# Designing a minibinder for a VOC domain-containing protein

A phenylalanine on a β-strand marks this site on a VOC domain-containing protein from Pseudomonadota, with methionines, prolines and arginines around it. The binder was a 67-residue miniprotein. Every structure and binding outcome described here was predicted by computation, and none was measured.

Target sequence: MHHILAAALCGAAPAAWLGGSVEAQAQTPSAPAAASRGAVIGAAVHVADLSKSLKFYRDALGMRVMAQFNPPSSADKSRPDTVLNFGNGPADTMLMLLGDREAGGPRKIEHGFGFARVVLRLPNLALVNESLRAHGFPAGEIKGAHGTVTLMMLTDPDGYTVEIIQG

Starting binder: MARFPTPPDASDFTKMLDALEYIEAGGPLPNVSSKPLDDGEDRVEVRLRDSDGDPWTLIVPADLVRR

In silico complex, binder last:
Amino acid sequence: MHHILAAALCGAAPAAWLGGSVEAQAQTPSAPAAASRGAVIGAAVHVADLSKSLKFYRDALGMRVMAQFNPPSSADKSRPDTVLNFGNGPADTMLMLLGDREAGGPRKIEHGFGFARVVLRLPNLALVNESLRAHGFPAGEIKGAHGTVTLMMLTDPDGYTVEIIQG
Amino acid sequence: MARFPTPPDASDFTKMLDALEYIEAGGPLPNVSSKPLDDGEDRVEVRLRDSDGDPWTLIVPADLVRR
Repeated sequence: MHHILAAALCGAAPAAWLGGSVEAQAQTPSAPAAASRGAVIGAAVHVADLSKSLKFYRDALGMRVMAQFNPPSSADKSRPDTVLNFGNGPADTMLMLLGDREAGGPRKIEHGFGFARVVLRLPNLALVNESLRAHGFPAGEIKGAHGTVTLMMLTDPDGYTVEIIQG
Repeated sequence: MARFPTPPDASDFTKMLDALEYIEAGGPLPNVSSKPLDDGEDRVEVRLRDSDGDPWTLIVPADLVRR
């Protein structure tokens, strides 16, 4: 996370950070740290019922709650923002579940053409389907042929599409 | 209440990331209390102030705070 903030500033960094095309820029098709090339650090979606969302993402899909928080201005502390990842390391990409804390109450979540889906990688989709059923969610249809990516498409409690790639 | 650094006019998302970085880096946390969720993981509630002096409350895994 400290490097993520430095990476966000690297675009404005002087030549000293990039060192006149230092070796990292010229020699590395894959940067050793996300800070040197930038990073997608996460995405956020509004959720209507955090408890249901956690049953889906945390309990059925095995994501870890890395933080819950309410900003100082929060009008409804029963609807915290929740940060999820898989807990594989300090630079793991985050999925953020936003509780709608506006004074008018939760807004209706509408799905347009623009946002397509969240994509996750999990090692065993058959076990994911067993967990989904155990937590009251429909199993996905596992797709893929020999030599192709194995995947399935799920719908979360708010209607967001979640693609799970086996790996 | 310990204070974590943030840029001026930082968004709530940016402040949350800065708070997590402060906690992970081992900044002073004078008061933490146990705050389990219903997932059975050991978690703590951490209270911090941002650079504007506003109070933040975070619930994080205990291993983030205690090493």

At the start, the binder's first helix lay against the target's Phe69, Val83, Met94 and Met96. Its third strand ran alongside the target strand bearing Gln68, and an acidic binder loop faced the target's Arg58 and Arg64. Each trial edited the best design so far, called the incumbent.

## Trial 1: M16G

Met16, in the binder's first helix, rested on the target's Phe69, Val83 and Met96. According to the prediction, the M16G variant bound better than the starting design, and it became the incumbent.

Gly16 only grazed Phe69, but its neighbours gained contacts: Phe13 with the target's Leu98, Leu17 with Met96, and Leu20 with Val83. Phe13 left the target's Ile41, and binder Leu37 drew back from Gln68. Removing the side chain probably let the helix settle closer.

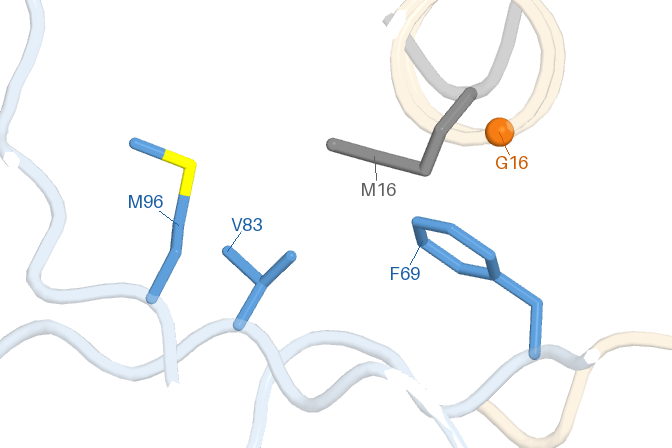
M16G beside target Phe69, Val83 and Met96, with the old side chain gray, the new one orange and target residues blue. Throughout, dashed lines are the polar contacts of just the one model drawn; the description keeps to bonds found in a majority of the models.

## Trial 2: V60L

Val60, on the binder's third strand, sat against the target's Ala67. V60L made for a far worse predicted binder and was dropped.

The variant had no reliable placement on the target. Valine is compact and suits a strand, and the longer leucine may not have fitted opposite Ala67.

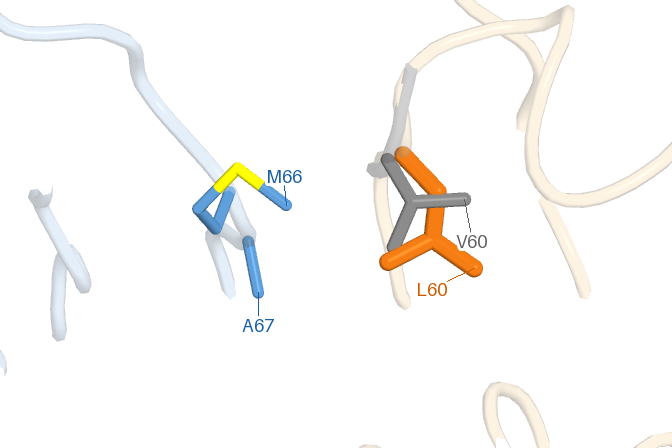
V60L laid onto the earlier design's pose, near target Met66 and Ala67.

## Trial 3: D39N

Asp39, in the binder's acidic loop, lay against the target's Arg58. Carrying D39N, the binder formed a weaker predicted interaction than the incumbent, which stayed.

Asn39 hardly reached Arg58, and binder Glu41 lost its salt bridge to the target's Arg64. With less negative charge, this version of the loop may have been held more loosely by the arginines.

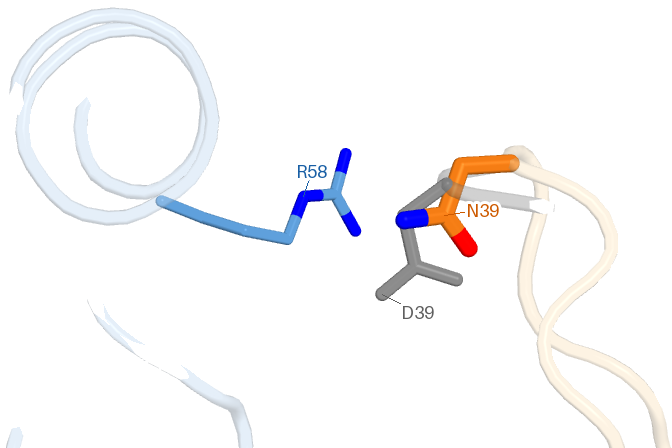
D39N beside target Arg58.

## Trial 4: L37Q + D39N

Binder Leu37 only brushed the target's Arg58, Val65 and Gln68, while Asp39 rested on Arg58. With L37Q + D39N, the binder was predicted to grip about as well as the incumbent, and neither edit was kept.

Gln37 found no lasting partner, but Asn39 lay on Arg58 and hydrogen-bonded to the target's Asp59. Since D39N alone had done worse, L37Q appeared to offset it, perhaps by letting the loop shift.

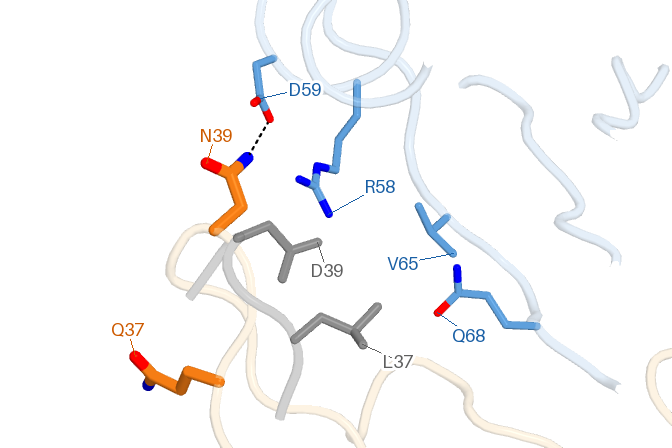
L37Q + D39N with target Arg58, Asp59, Val65 and Gln68.

## Trial 5: G16A

Binder Gly16 made only glancing contact with the target's Phe69. G16A made the design bind worse in the prediction, so glycine stayed.

Ala16 packed against Phe69, but binder Leu20 lost the target's Val83. Although alanine usually suits a helix better than glycine, even a methyl group seemed enough to prop this helix away from the surface.

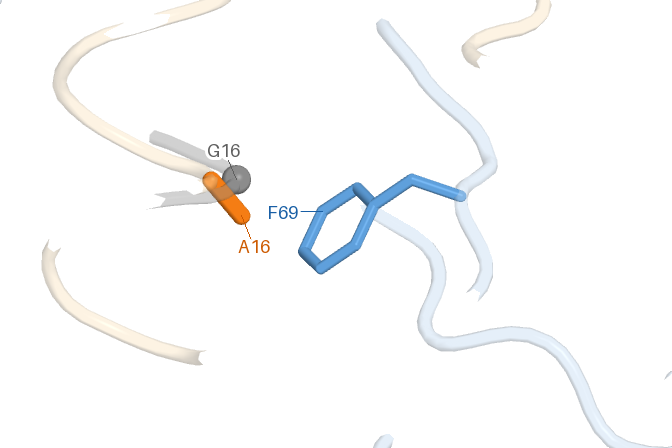
G16A beside target Phe69.

## Trial 6: D12N + V60Y

The binder's helical Asp12 touched the target's Pro71, and its Val60 touched Ala67. The D12N + V60Y change decreased predicted affinity and was discarded.

No dependable pose emerged. A bulky tyrosine at position 60 could have caused crowding, as suspected for leucine, but the loss of charge at position 12 may also have contributed.

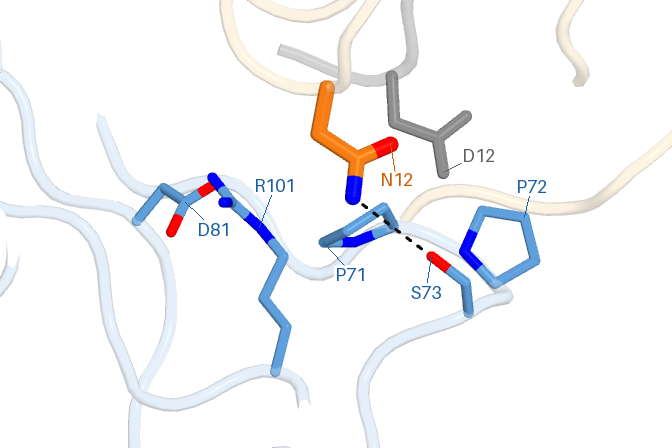
D12N with target Pro71, Pro72, Ser73, Asp81 and Arg101.

## Trial 7: P7M + P61L

Binder Pro7 sat in a loop without steady target contact, whereas Pro61, on the third strand, nestled against the target's Arg64 and Met66. According to the prediction, the P7M + P61L variant bound far worse, and the incumbent stood.

The binder could not be placed with confidence. Both edits removed a ring that restrains the backbone. Position 61 was the likelier cause because it lay in the interface, though it was not tested alone.

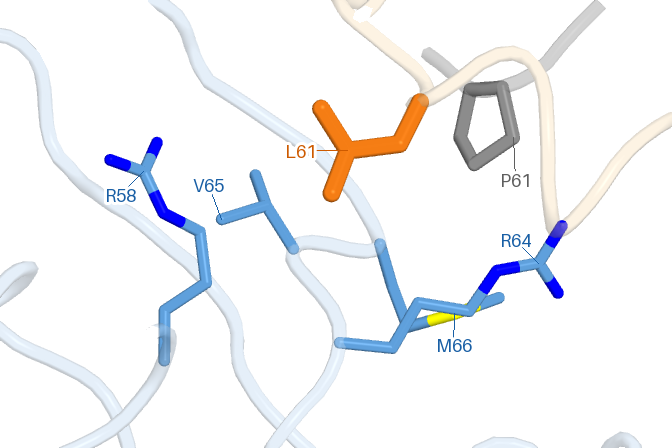
P61L laid onto the earlier design's pose, near target Arg58, Arg64, Val65 and Met66.

## Trial 8: L17E + D38M + I59E

Binder Leu17 lay on the target's Met94 and Met96, Asp38 formed a salt bridge with Arg58, and Ile59 made a backbone hydrogen bond with Gln68. L17E + D38M + I59E made for a far worse predicted binder and was rejected.

The pose was uncertain. The edits put a charge against a greasy patch, removed a salt-bridging carboxylate and replaced a strand-favoring residue. Any of these could have been responsible.

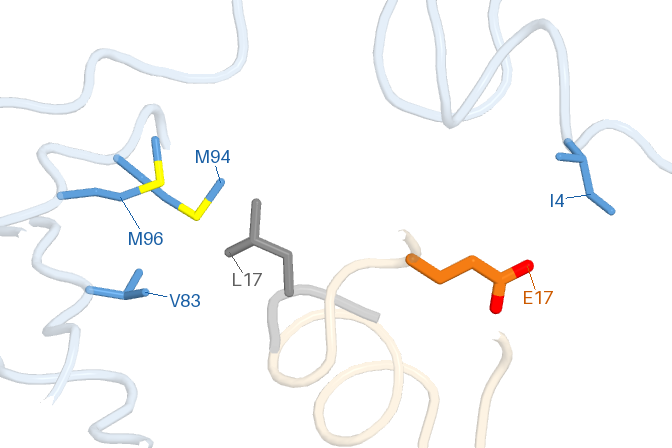
L17E laid onto the earlier design's pose, near target Ile4, Val83, Met94 and Met96.

## Trial 9: G16M + R43H

Binder Gly16 grazed the target's Phe69. Arg43, on the binder's second strand, lay against the target's Val65 and hydrogen-bonded to its backbone. Carrying G16M + R43H, the binder formed a weaker computed interaction than the incumbent, and the pair was dropped.

His43 kept the hydrogen bond but not the packing. Met16 touched Phe69 and Val83 again, while the contacts that Phe13, Leu17 and Leu20 had gained in trial 1 disappeared. That reversal pointed to the methionine, leaving the histidine's effect unclear.

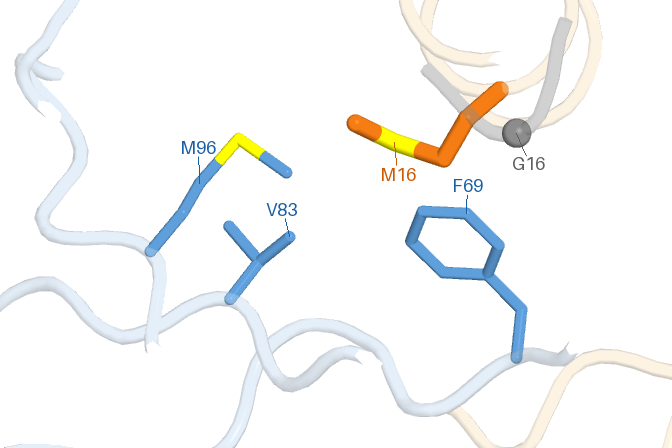
G16M with target Phe69, Val83 and Met96.

## Trial 10: G16L + L64P

Binder Gly16 lay just within reach of the target's Phe69, and Leu64, in the binder's last loop, leaned on Met66. With G16L + L64P, the binder was expected to grip far worse, and neither edit survived.

No convincing complex was predicted. Leucine plausibly obstructed the helix, as alanine and methionine seemed to, while proline could have distorted the loop beside the target's Met66.

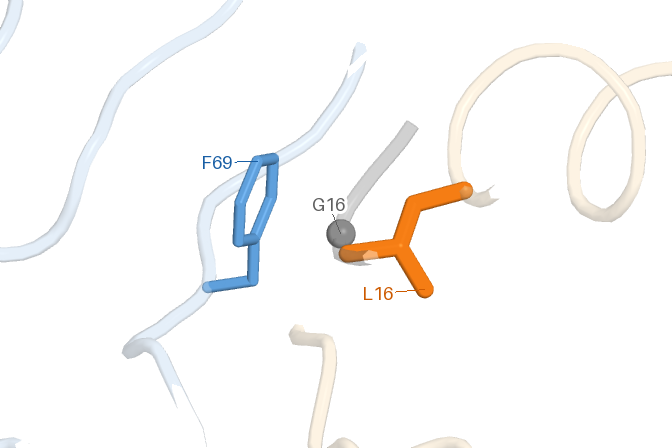
G16L beside target Phe69.

## Trial 11: D38N + R43W + I59T

Binder Asp38 paired with the target's Arg58, Arg43 bonded to and rested on Val65, and Ile59 joined Gln68 backbone to backbone. D38N + R43W + I59T made the design bind far worse in the prediction, leaving the incumbent in place.

The variant had no trustworthy pose. Asparagine cannot form a salt bridge, tryptophan may have been too large beside Val65, and threonine offered less hydrophobic bulk. Their effects could not be separated.

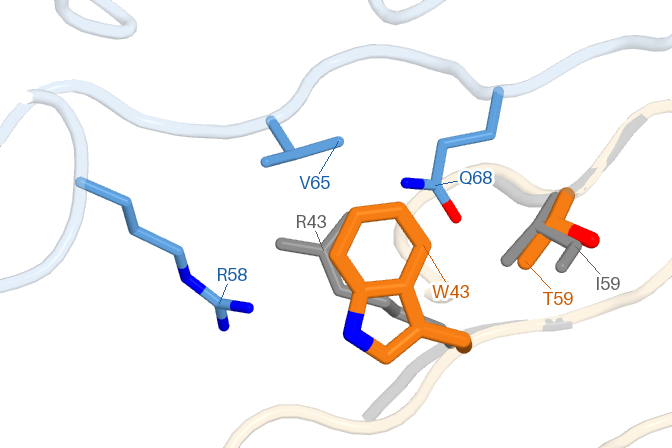
R43W + I59T with target Arg58, Val65 and Gln68.

## Trial 12: D39N + I59T

Binder Asp39 touched the target's Arg58, and the backbone of Ile59 bonded to Gln68. The D39N + I59T change lowered predicted affinity and was not adopted.

Asn39 had no steady contact, while Thr59 preserved the backbone bond, which needs no particular side chain. D39N alone had also done worse, so there was little evidence against threonine itself.

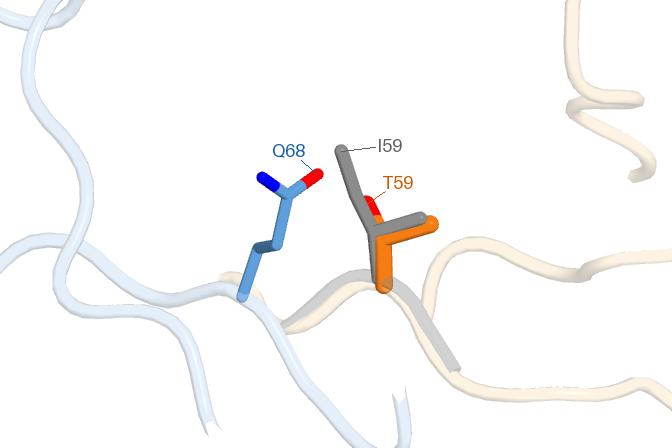
I59T beside target Gln68.

## Trial 13: D39F + I59L

The same binder residues were edited: Asp39, against the target's Arg58, and Ile59, paired with Gln68. According to the prediction, the D39F + I59L variant bound worse, and the incumbent remained.

Leu59 kept the strand pairing. Phe39 spread over the target's Leu54, Arg58 and Val65 and made a backbone hydrogen bond to Arg58, but binder Asp38 lost its salt bridge there. The added packing may have come at the expense of a more useful charge pair.

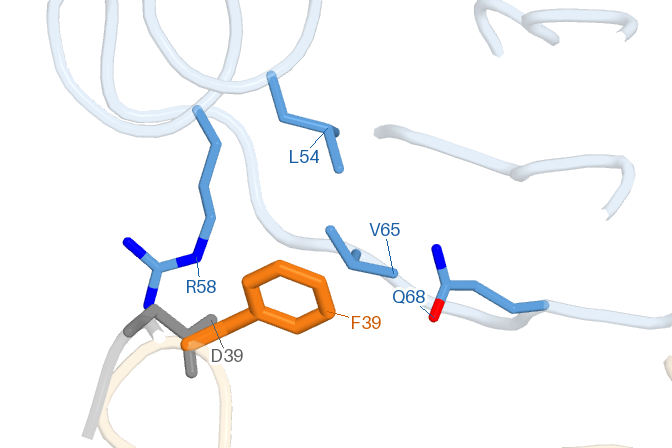
D39F with target Leu54, Arg58, Val65 and Gln68.

## Trial 14: L37Q + D39N + R43H

Binder Leu37 skimmed the target's Arg58, Val65 and Gln68, Asp39 lay on Arg58, and Arg43 engaged Val65. L37Q + D39N + R43H made for a better predicted binder, which became the incumbent.

Gln37 now hydrogen-bonded to Arg58 and Gln68 and packed on Val65. Asn39 lay on Arg58 and bonded to the target's Asp59, while His43 kept both the packing and the bond to Val65. Binder Leu20 gained the target's Met66 and Pro61 gained Val65, although the salt bridge from binder Glu41 to Arg64 was lost.

Only R43H distinguished this variant from trial 4, so histidine made the difference in this setting. Its shorter side chain may have given Gln37 room to reach the target.

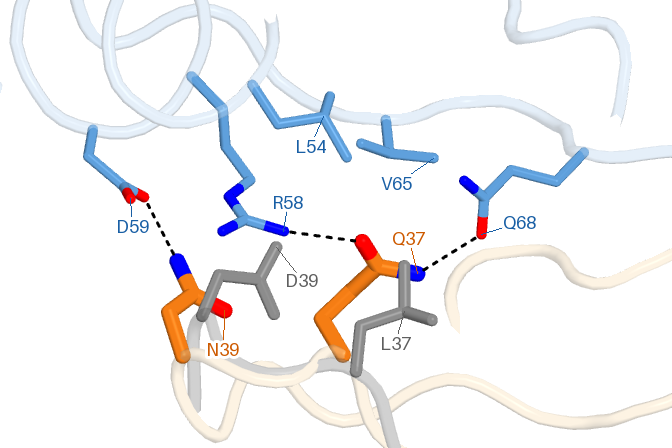
L37Q + D39N with target Leu54, Arg58, Asp59, Val65 and Gln68, the old binder laid onto the new pose.

## Trial 15: D12F + D63Q

Binder Asp12 rested on the target's Pro71, and Asp63, in the last loop, formed a salt bridge with Arg64. Carrying D12F + D63Q, the binder formed a far weaker predicted interaction, and both edits were dropped.

Its position on the target was unresolved. With the Glu41 bridge already gone, neutralizing Asp63 may have left Arg64 without a partner. Phenylalanine could also have crowded the target loop around Pro71.

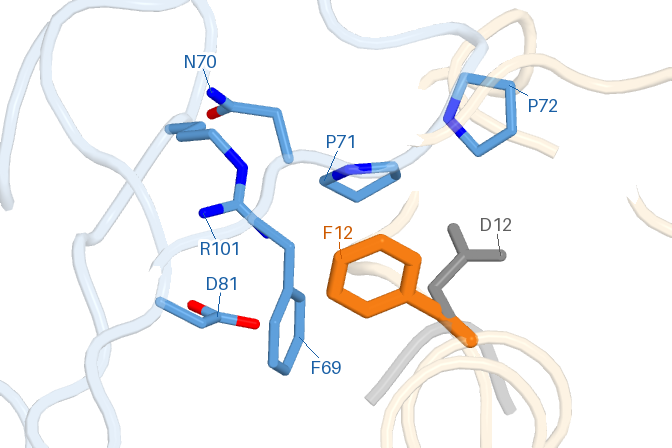
D12F laid onto the earlier design's pose, near target Phe69, Asn70, Pro71, Pro72, Asp81 and Arg101.

## Trial 16: L29T + T57V

Leu29, in a binder loop, had no steady target contact, and Thr57, on the third strand, only brushed the target's Gln68, Phe69 and Asn70. With L29T + T57V, the binder was predicted to grip better, and both edits were carried forward.

Thr29 and Val57 engaged the target no more than their predecessors, so the contacts did not explain the gain. Valine may have steadied the strand, but neither edit was tested alone.

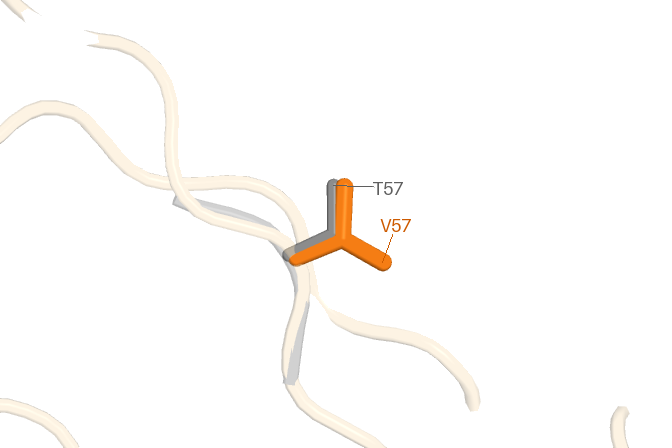
T57V, with no target residue close enough to be drawn.

## Trial 17: P7D + L20Y

Binder Pro7 had no lasting target contact, while Leu20, in the first helix, lay on the target's Met66, Ala67 and Val83. P7D + L20Y made the design bind better in the prediction, and it became the incumbent.

Asp7 also lacked a steady partner. Tyr20 kept Met66 and Ala67 and exchanged Val83 for Met94, while binder Glu24 gained the target's Pro90. An aromatic ring between methionines was a plausible source of the gain, although an indirect effect of Asp7 could not be excluded.

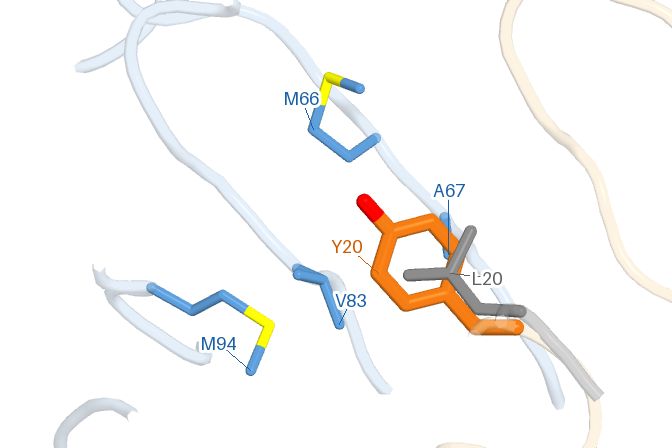
L20Y with target Met66, Ala67, Val83 and Met94.

## The final design

The best design overall came from trial 17 and carried P7D + M16G + L20Y + L29T + L37Q + D39N + R43H + T57V. It was predicted to bind far better than the start, with a confidently modelled interface.

Final binder: MARFPTDPDASDFTKGLDAYEYIEAGGPTPNVSSKPQDNGEDHVEVRLRDSDGDPWVLIVPADLVRR

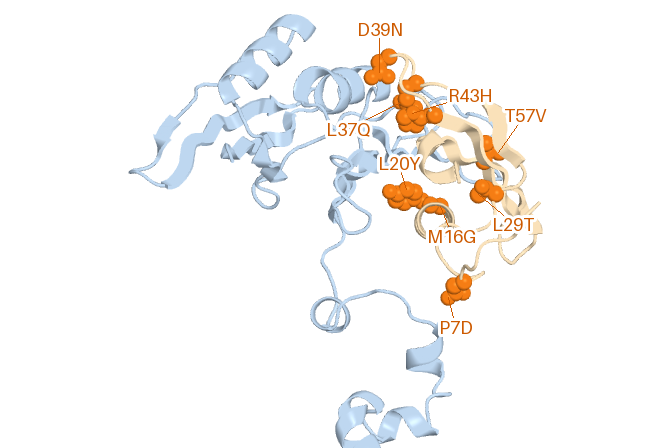
The whole final complex, with the target pale blue, the binder pale orange and side chains that differ from the start as orange spheres.

## What this target wants

The predictions favor a helix lying close against the target's Phe69, Met94, Met96 and Leu98. That meant glycine at binder position 16, flanked by large hydrophobic residues: Phe13, Leu17 and Tyr20. Every side chain tried at 16, alone or with another edit, fared worse.

They also favor a strand paired with the target's Gln68 through the backbone of binder residue 59. Along it, binder Trp56 covered Pro71 and Pro72, Leu58 met Phe69, compact Val60 faced Ala67, and Pro61 met Arg64 and Met66.

At the polar edge, the predictions favor carboxylates at binder positions 38 and 63, opposite the target's Arg58 and Arg64. Gln37, Asn39 and His43 supplied hydrogen bonds and are best taken together, since Asn39 alone did worse.

Bulk at binder positions 16 and 60 is the clearest thing to avoid. Charge at 17, an aromatic at 39, and loss of Pro61, Asp38 or Asp63 also look unfavorable, though that evidence came only from combined edits.